Designing a minibinder against a tRNA (guanine-N(7)-)-methyltransferase

The site on this tRNA (guanine-N(7)-)-methyltransferase from an Actinomycetes bacterium posed a problem of mixed chemistry. Its strands and loops combined glycines, which offer only backbone, with nonpolar side chains and charged groups, and a 69-residue helical binder had to accommodate them all.

Target sequence: MEPMTNRSYRLRGVRITPSQQAARDNLWAKYGVACAESQIDLDSLFTKKQPIIMEIGYGMGEATWQIAKANPDINYLGVEVHMPGAGKLMAKLAENEVANVRLIERDVFEVFHYLIKDASLDGVHLFFPDPWPKKRHFKRRIIQERFLSEVAAKLKPGGYLHIATDWVPYAEWITEVFSKTNLFAGGVIARPDWRPLTRFEGQGISKDHAVNDFKYLKI

Starting binder: DERERLEKRIERIAKEMSEVRKKIRILALAALNVSFPEWFPFSKEIRELTKELKRLRKILRKLEKELER

The predicted pose of the binder on its target:
Amino acid sequence: MEPMTNRSYRLRGVRITPSQQAARDNLWAKYGVACAESQIDLDSLFTKKQPIIMEIGYGMGEATWQIAKANPDINYLGVEVHMPGAGKLMAKLAENEVANVRLIERDVFEVFHYLIKDASLDGVHLFFPDPWPKKRHFKRRIIQERFLSEVAAKLKPGGYLHIATDWVPYAEWITEVFSKTNLFAGGVIARPDWRPLTRFEGQGISKDHAVNDFKYLKI
Amino acid sequence: DERERLEKRIERIAKEMSEVRKKIRILALAALNVSFPEWFPFSKEIRELTKELKRLRKILRKLEKELER
Repeated sequence: MEPMTNRSYRLRGVRITPSQQAARDNLWAKYGVACAESQIDLDSLFTKKQPIIMEIGYGMGEATWQIAKANPDINYLGVEVHMPGAGKLMAKLAENEVANVRLIERDVFEVFHYLIKDASLDGVHLFFPDPWPKKRHFKRRIIQERFLSEVAAKLKPGGYLHIATDWVPYAEWITEVFSKTNLFAGGVIARPDWRPLTRFEGQGISKDHAVNDFKYLKI
Repeated sequence: DERERLEKRIERIAKEMSEVRKKIRILALAALNVSFPEWFPFSKEIRELTKELKRLRKILRKLEKELER
């Protein structure tokens, strides 16, 4: 009789054919970063030595593949914990012949702590982080002093952090958090042409969901 | 007086560091809406000024230790 935990594990997964599994494994071999316990030589992940931009929380990757396709002279390193996002993004990357992206499936603070050499990133993108609107959840917001310190350590001097949010109270939070640090200089910017419009940006205007882009340079 | 000379040098180095930090901030703000590749010269200059800050900080630390003798 098989253990209950073994059977429970199988029932939690989606059953796929051996052919579907092989296709997924091939995509990961091409775009994924192998499990690593120590700092990665980031340039070795890519075929060209180019500026490296990390995207934190690429979600389903719709912006990620479009940005990478539009900017072939930049290398993009995506970090996300959710498995379905990586699969969907890899399919889009292959479909659109995008070669300048590599993906890490781990928590970003673990990635910073174990895998990223200090002063090695040219930029960081953080698009639409969860605003945690209830006051009791504010400690869950990623944009806080610790995050600023971690990003600053991994950015080259003059490297940038670009944040987008679609909720005005969170834009105010970002402004307040950055007003208390000497690690960055910056503020609100116009949406750059290379950042694709979201579904909501393209179709409607909401008083409470105006989109703000921020750019902060490490100083 | 040797102590007074050290204190004046410390003050001069601290002021020089403050001016370098101001230059870095001005460059950073000038680069906010500049896209790659035009952004690269700004980033490179900020890196050079950061190296200068590190050099000045080392000098300042040495002078502060000498003052404590």

All structures and binding effects here were computed, so they are plausible guesses rather than measurements. Each step edited the running best and was compared with it.

In step 1, Glu48 to Val left predicted affinity about level. This position on the binder's second helix had no lasting target contact with either side chain, so removing its charge probably mattered little. The edit was not kept.

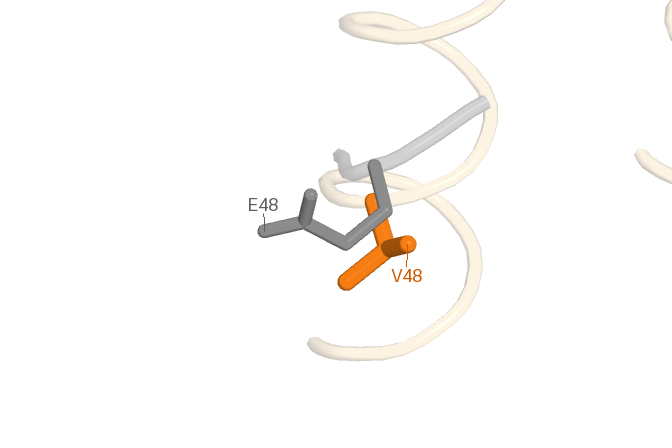
Glu48 to Val, with the old side chain gray and the new one orange; target residues, blue in these close-ups, are too distant to appear. Dashes in these pictures mark polar contacts in a single prediction; the description keeps to bonds found in a majority of the models.

For step 2, Phe36 to Leu with Thr50 to Ala, binding was expected to fall. On the second helix, Phe36 had touched target Pro51 and Ile74, and Thr50 had met target Pro157. With both shortened, the binder could not be placed reliably. Neither edit could be singled out, and both were dropped.

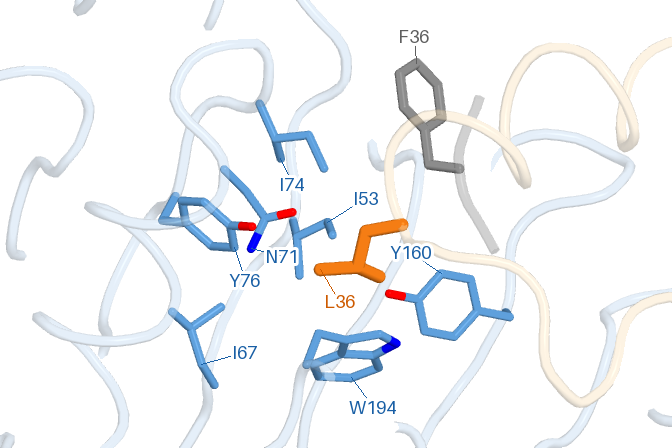
Phe36 to Leu near target Ile53, Ile74, Tyr160 and Trp194.

Grafting Ile24 to Phe onto the running best in step 3 loosened its predicted grip. Ile24, on the first helix, had rested against target Ile219. The variant's placement was uncertain, perhaps because a rigid ring fitted poorly there, and Ile24 stayed.

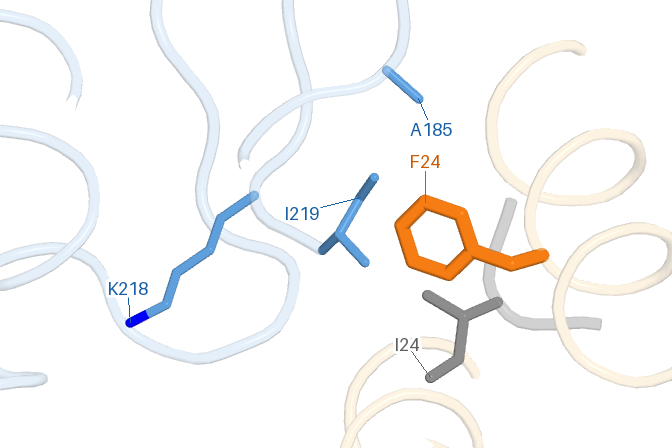
Ile24 to Phe near target Ala185, Lys218 and Ile219.

In step 4, with Arg25 to Phe and Asn33 to Trp, modelled engagement waned. These first-helix residues had touched target Ala185 and Ile189, respectively. Swapping both polar side chains for aromatics left no dependable arrangement to interpret, and the pair was discarded.

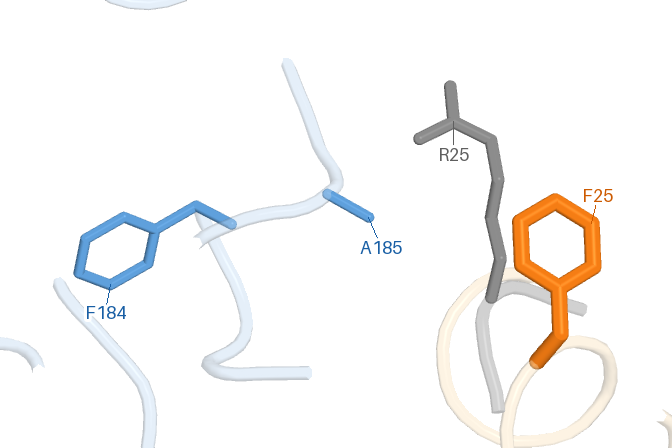
Arg25 to Phe near target Phe184 and Ala185.

Step 5, Leu29 to Tyr, raised predicted binding relative to the running best. On the first helix, leucine had reached target Ala185, while tyrosine also covered Gly186, and binder Arg25 gained contact with target Ile219. A flat ring plausibly suited the backbone that glycine leaves accessible. Tyr29 was carried forward.

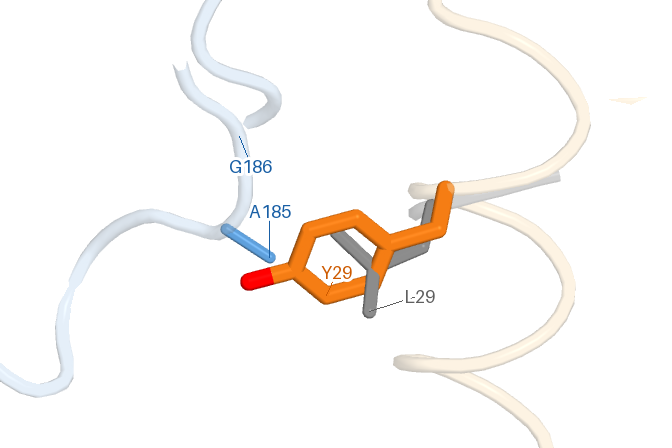
Leu29 to Tyr near target Ala185 and Gly186.

In step 6, Phe36 to Leu alone lowered predicted affinity. Leucine kept the ring's contacts with target Ile74 and Tyr160 but traded Pro51 for Trp194, and binder Ile46 lost target Pro157. The smaller side chain may have filled this nonpolar patch less well in this setting. It was not adopted.

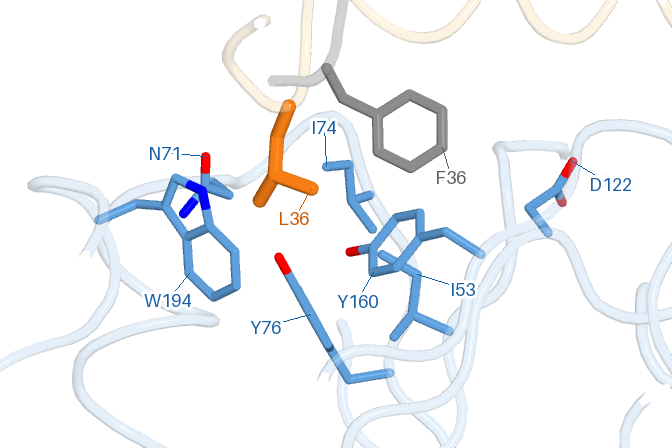
Phe36 to Leu near target Ile74, Tyr160 and Trp194.

For step 7, Arg47 to Ala, binding was expected to fall. From the second helix, arginine had spanned target Lys156 and Pro157. Alanine reached only the proline, which binder Ile46 again lost. Arginine's long hydrocarbon stem probably supplied useful packing along this loop, and it was retained.

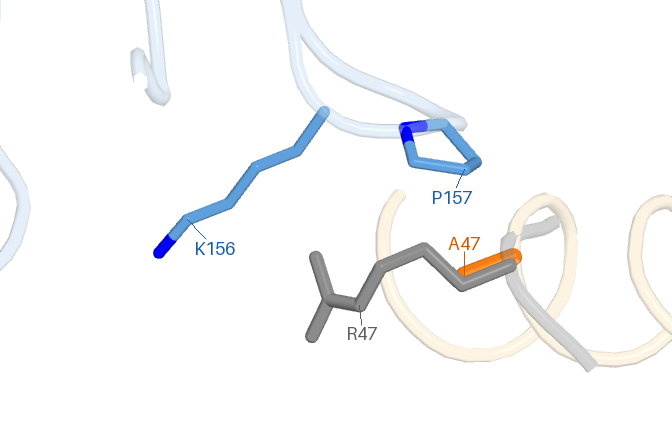
Arg47 to Ala near target Lys156 and Pro157.

Grafting Phe36 to Leu and Phe42 to Ile onto the running best in step 8 improved its predicted grip. Leu36 made the same contacts as in step 6, and position 42, also on the second helix, made no persistent ones before or after. Binder Val34 lost its backbone hydrogen bond to target Lys215, and binder Trp39 lost target Gly159, so the contacts did not explain the gain. Comparison with step 6 suggested that Ile42 helped alongside Leu36, perhaps through the binder's internal packing, but it was never tried alone. Both edits were kept.

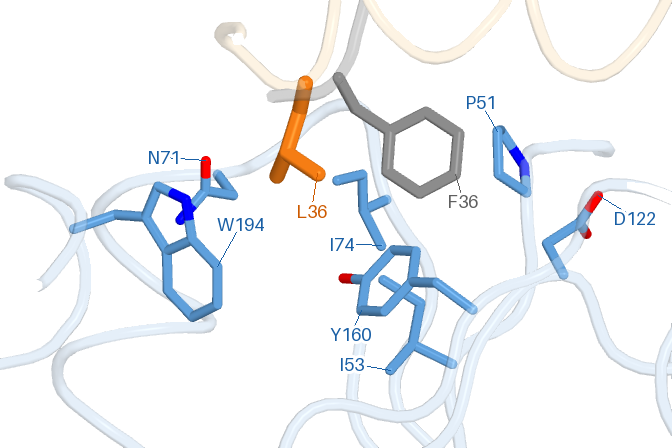
Phe36 to Leu near target Pro51, Ile74, Tyr160 and Trp194.

In step 9, with Leu32 to Asp and Phe40 to Val, modelled engagement waned sharply. Leu32, late in the first helix, had touched target Gly186 and Lys215, and Phe40, on the second, had touched target Pro51. No trustworthy complex emerged. Burying a carboxylate or removing a ring could each have been costly, and neither edit was kept.

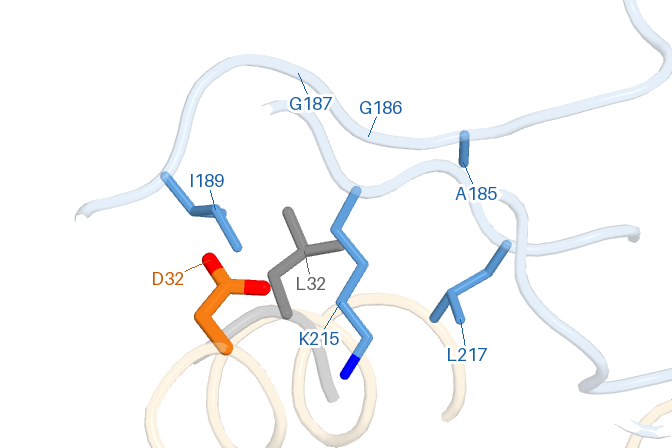
Leu32 to Asp near target Gly186, Ile189, Lys215 and Leu217.

Step 10, Ile24 to Leu with Ile46 to Trp, took predicted binding far below the running best. Leu24 still met target Ile219. On the second helix, Trp46 kept target Gly158 but exchanged Pro157 for Leu217 and Ile219. The first helix gained contacts with target Asn182 and Ala185, yet Tyr29 lost Ala185 and binder Ala31 lost its backbone hydrogen bond to target Lys215. The bulky indole may have shifted the binder, though neither edit was isolated. Both were dropped.

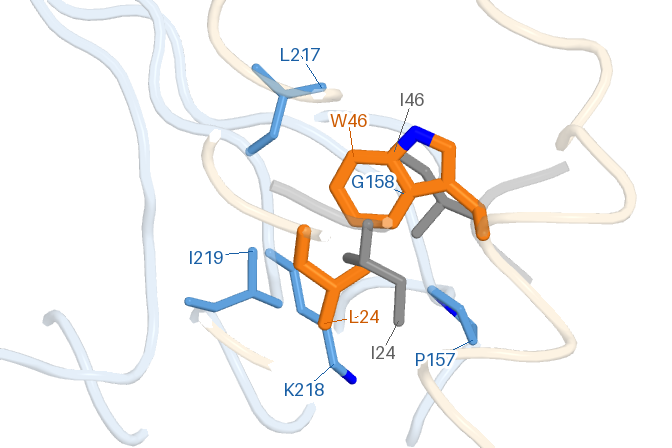
Ile46 to Trp and Ile24 to Leu near target Pro157, Gly158, Leu217 and Ile219.

In step 11, Leu32 to Met cut predicted affinity steeply. Methionine kept target Lys215 and reached Ile189 and Leu217 but left Gly186. Although binder Trp39 and Phe40 gained contacts, Tyr29 lost both target Ala185 and Gly186, and Arg25 lost target Ile219. The longer, unbranched chain seemed to unseat the first helix, suggesting that shape mattered as well as hydrophobicity. Leu32 stayed.

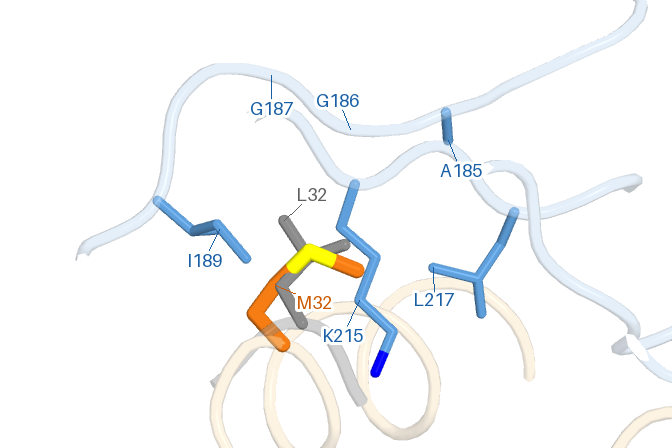
Leu32 to Met near target Gly186, Ile189, Lys215 and Leu217.

For step 12, Thr50 to Val, binding was expected to hold. The similarly shaped valine preserved the contact with target Pro157, so threonine's hydroxyl appeared dispensable. Binder Ile46 lost that proline without evident cost. The running best was unchanged.

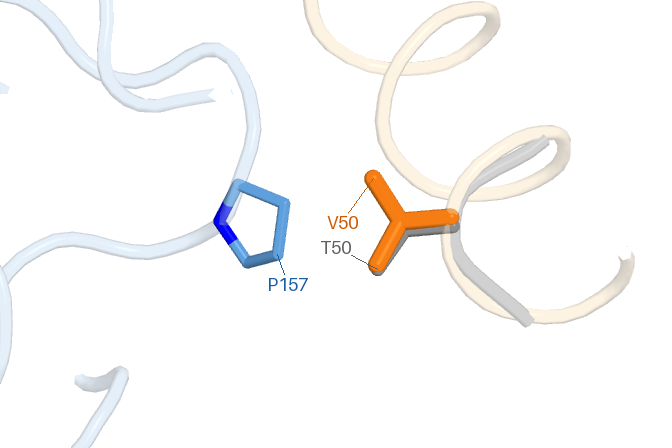
Thr50 to Val beside target Pro157.

Grafting Tyr29 to Glu and Thr50 to Ala onto the running best in step 13 greatly loosened its predicted grip. Glu29 gave up target Ala185 and Gly186, and Ala50 only grazed target Pro157. Nearby contacts shifted too, with binder Leu32 moving from target Gly186 to Ile189. Either edit could have contributed, and both were discarded.

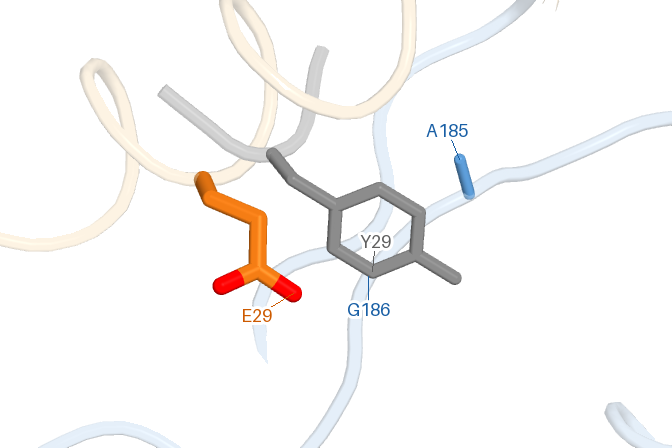
Tyr29 to Glu near target Ala185 and Gly186.

In step 14, with Thr50 to Tyr, modelled engagement dropped heavily. Threonine had sat against target Pro157, whereas the tyrosine variant could not be positioned with confidence. Since valine had been tolerated, the ring was probably too large for this spot. Thr50 remained.

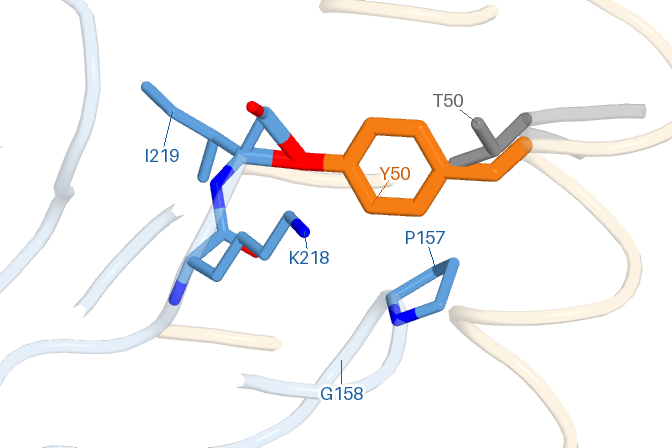
Thr50 to Tyr near target Pro157, Gly158, Lys218 and Ile219.

Step 15, Tyr29 to Glu alone, put predicted binding far below the running best. Glutamate again made no lasting contact, presumably because target Ala185 and Gly186 offered its charge no partner. This rejected edit was enough to account for a large loss like that in step 13, leaving the effect of Ala50 unresolved.

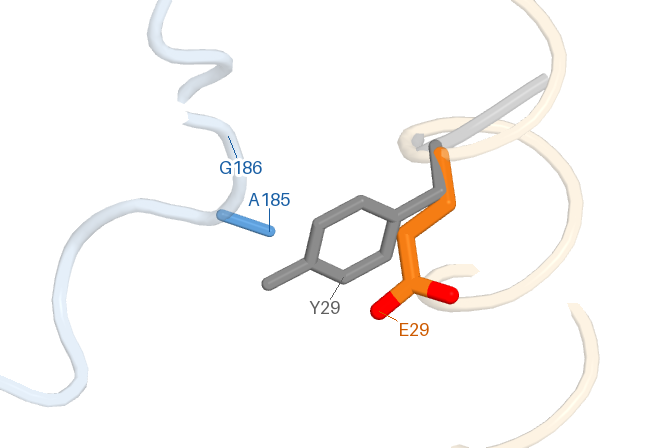
Tyr29 to Glu beside target Ala185 and Gly186.

In step 16, Trp39 to Val raised predicted affinity greatly. On the second helix, tryptophan had touched target Asp122 and Tyr160 and formed a hydrogen bond to the backbone of Gly158. Valine kept only Tyr160. However, binder Phe40 gained target Ile53 and Ile74, and Leu32 gained target Ile189, while binder Asn33 lost Ile189 and its hydrogen bond to the backbone of target Ala190. Removing the indole may have let neighboring nonpolar side chains settle more closely, outweighing the lost bonds. Val39 was carried forward.

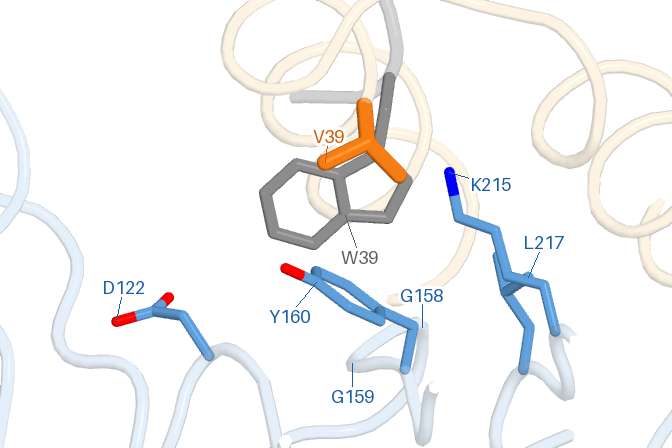
Trp39 to Val near target Asp122, Gly158, Gly159 and Tyr160.

For step 17, Ser43 to Gly with Glu68 to Ala, binding was expected to hold. On the second helix, Ser43 had formed a hydrogen bond to the backbone of target Gly158, whereas glycine only brushed Pro157 and Gly158. Binder Arg47 gained a hydrogen bond to the backbone of Pro157, possibly compensating. Position 68 had no stable contact either way, and neither edit was kept.

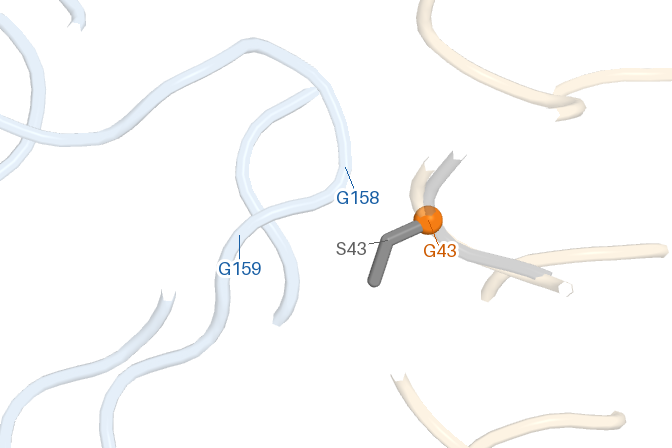
Ser43 to Gly near target Gly158 and Gly159.

The best design overall came from step 16 and combined Leu29 to Tyr, Phe36 to Leu, Trp39 to Val and Phe42 to Ile. It was predicted to bind far better than the start, with a confidently modelled interface.

Final binder: DERERLEKRIERIAKEMSEVRKKIRILAYAALNVSLPEVFPISKEIRELTKELKRLRKILRKLEKELER

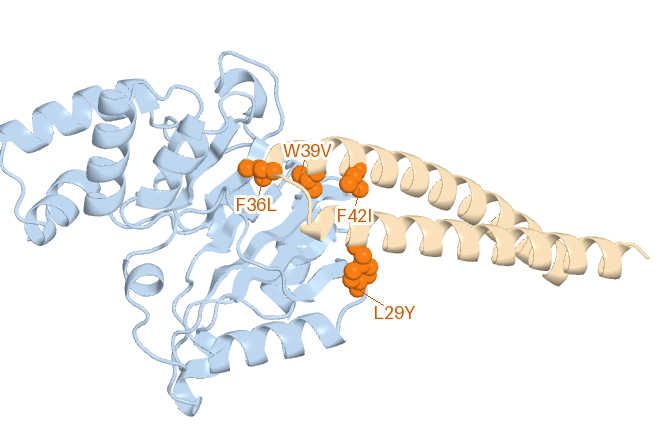
The whole final complex, with the target pale blue, the binder pale orange and the side chains that differ from the start as orange spheres.

The predictions favored closely fitted, largely nonpolar contacts from both binder helices. On the first, they favored Ile24 against target Ile219, the Tyr29 ring over target Ala185 and Gly186, and branched Leu32 among target Gly186, Ile189 and Lys215. Binder Ala28 and Ala31 lay against target Leu217, with Ala31 also making a backbone hydrogen bond to Lys215.

On the second helix, they favored Leu36 against target Ile74, Tyr160 and Trp194, provided Ile42 accompanied it, and a small Val39 beside Phe40, whose ring covered target Pro51, Ile53, Ile74 and Asp122. Along target Lys156 to Gly158, the favored design used Ser43, Ile46, a long side chain such as arginine at 47 and a compact threonine or valine at 50. The predictions argued against glutamate at 29, methionine at 32, alanine at 47 and bulky aromatics at 24, 39 and 50, with weaker evidence, from paired edits only, against aspartate at 32 and tryptophan at 46.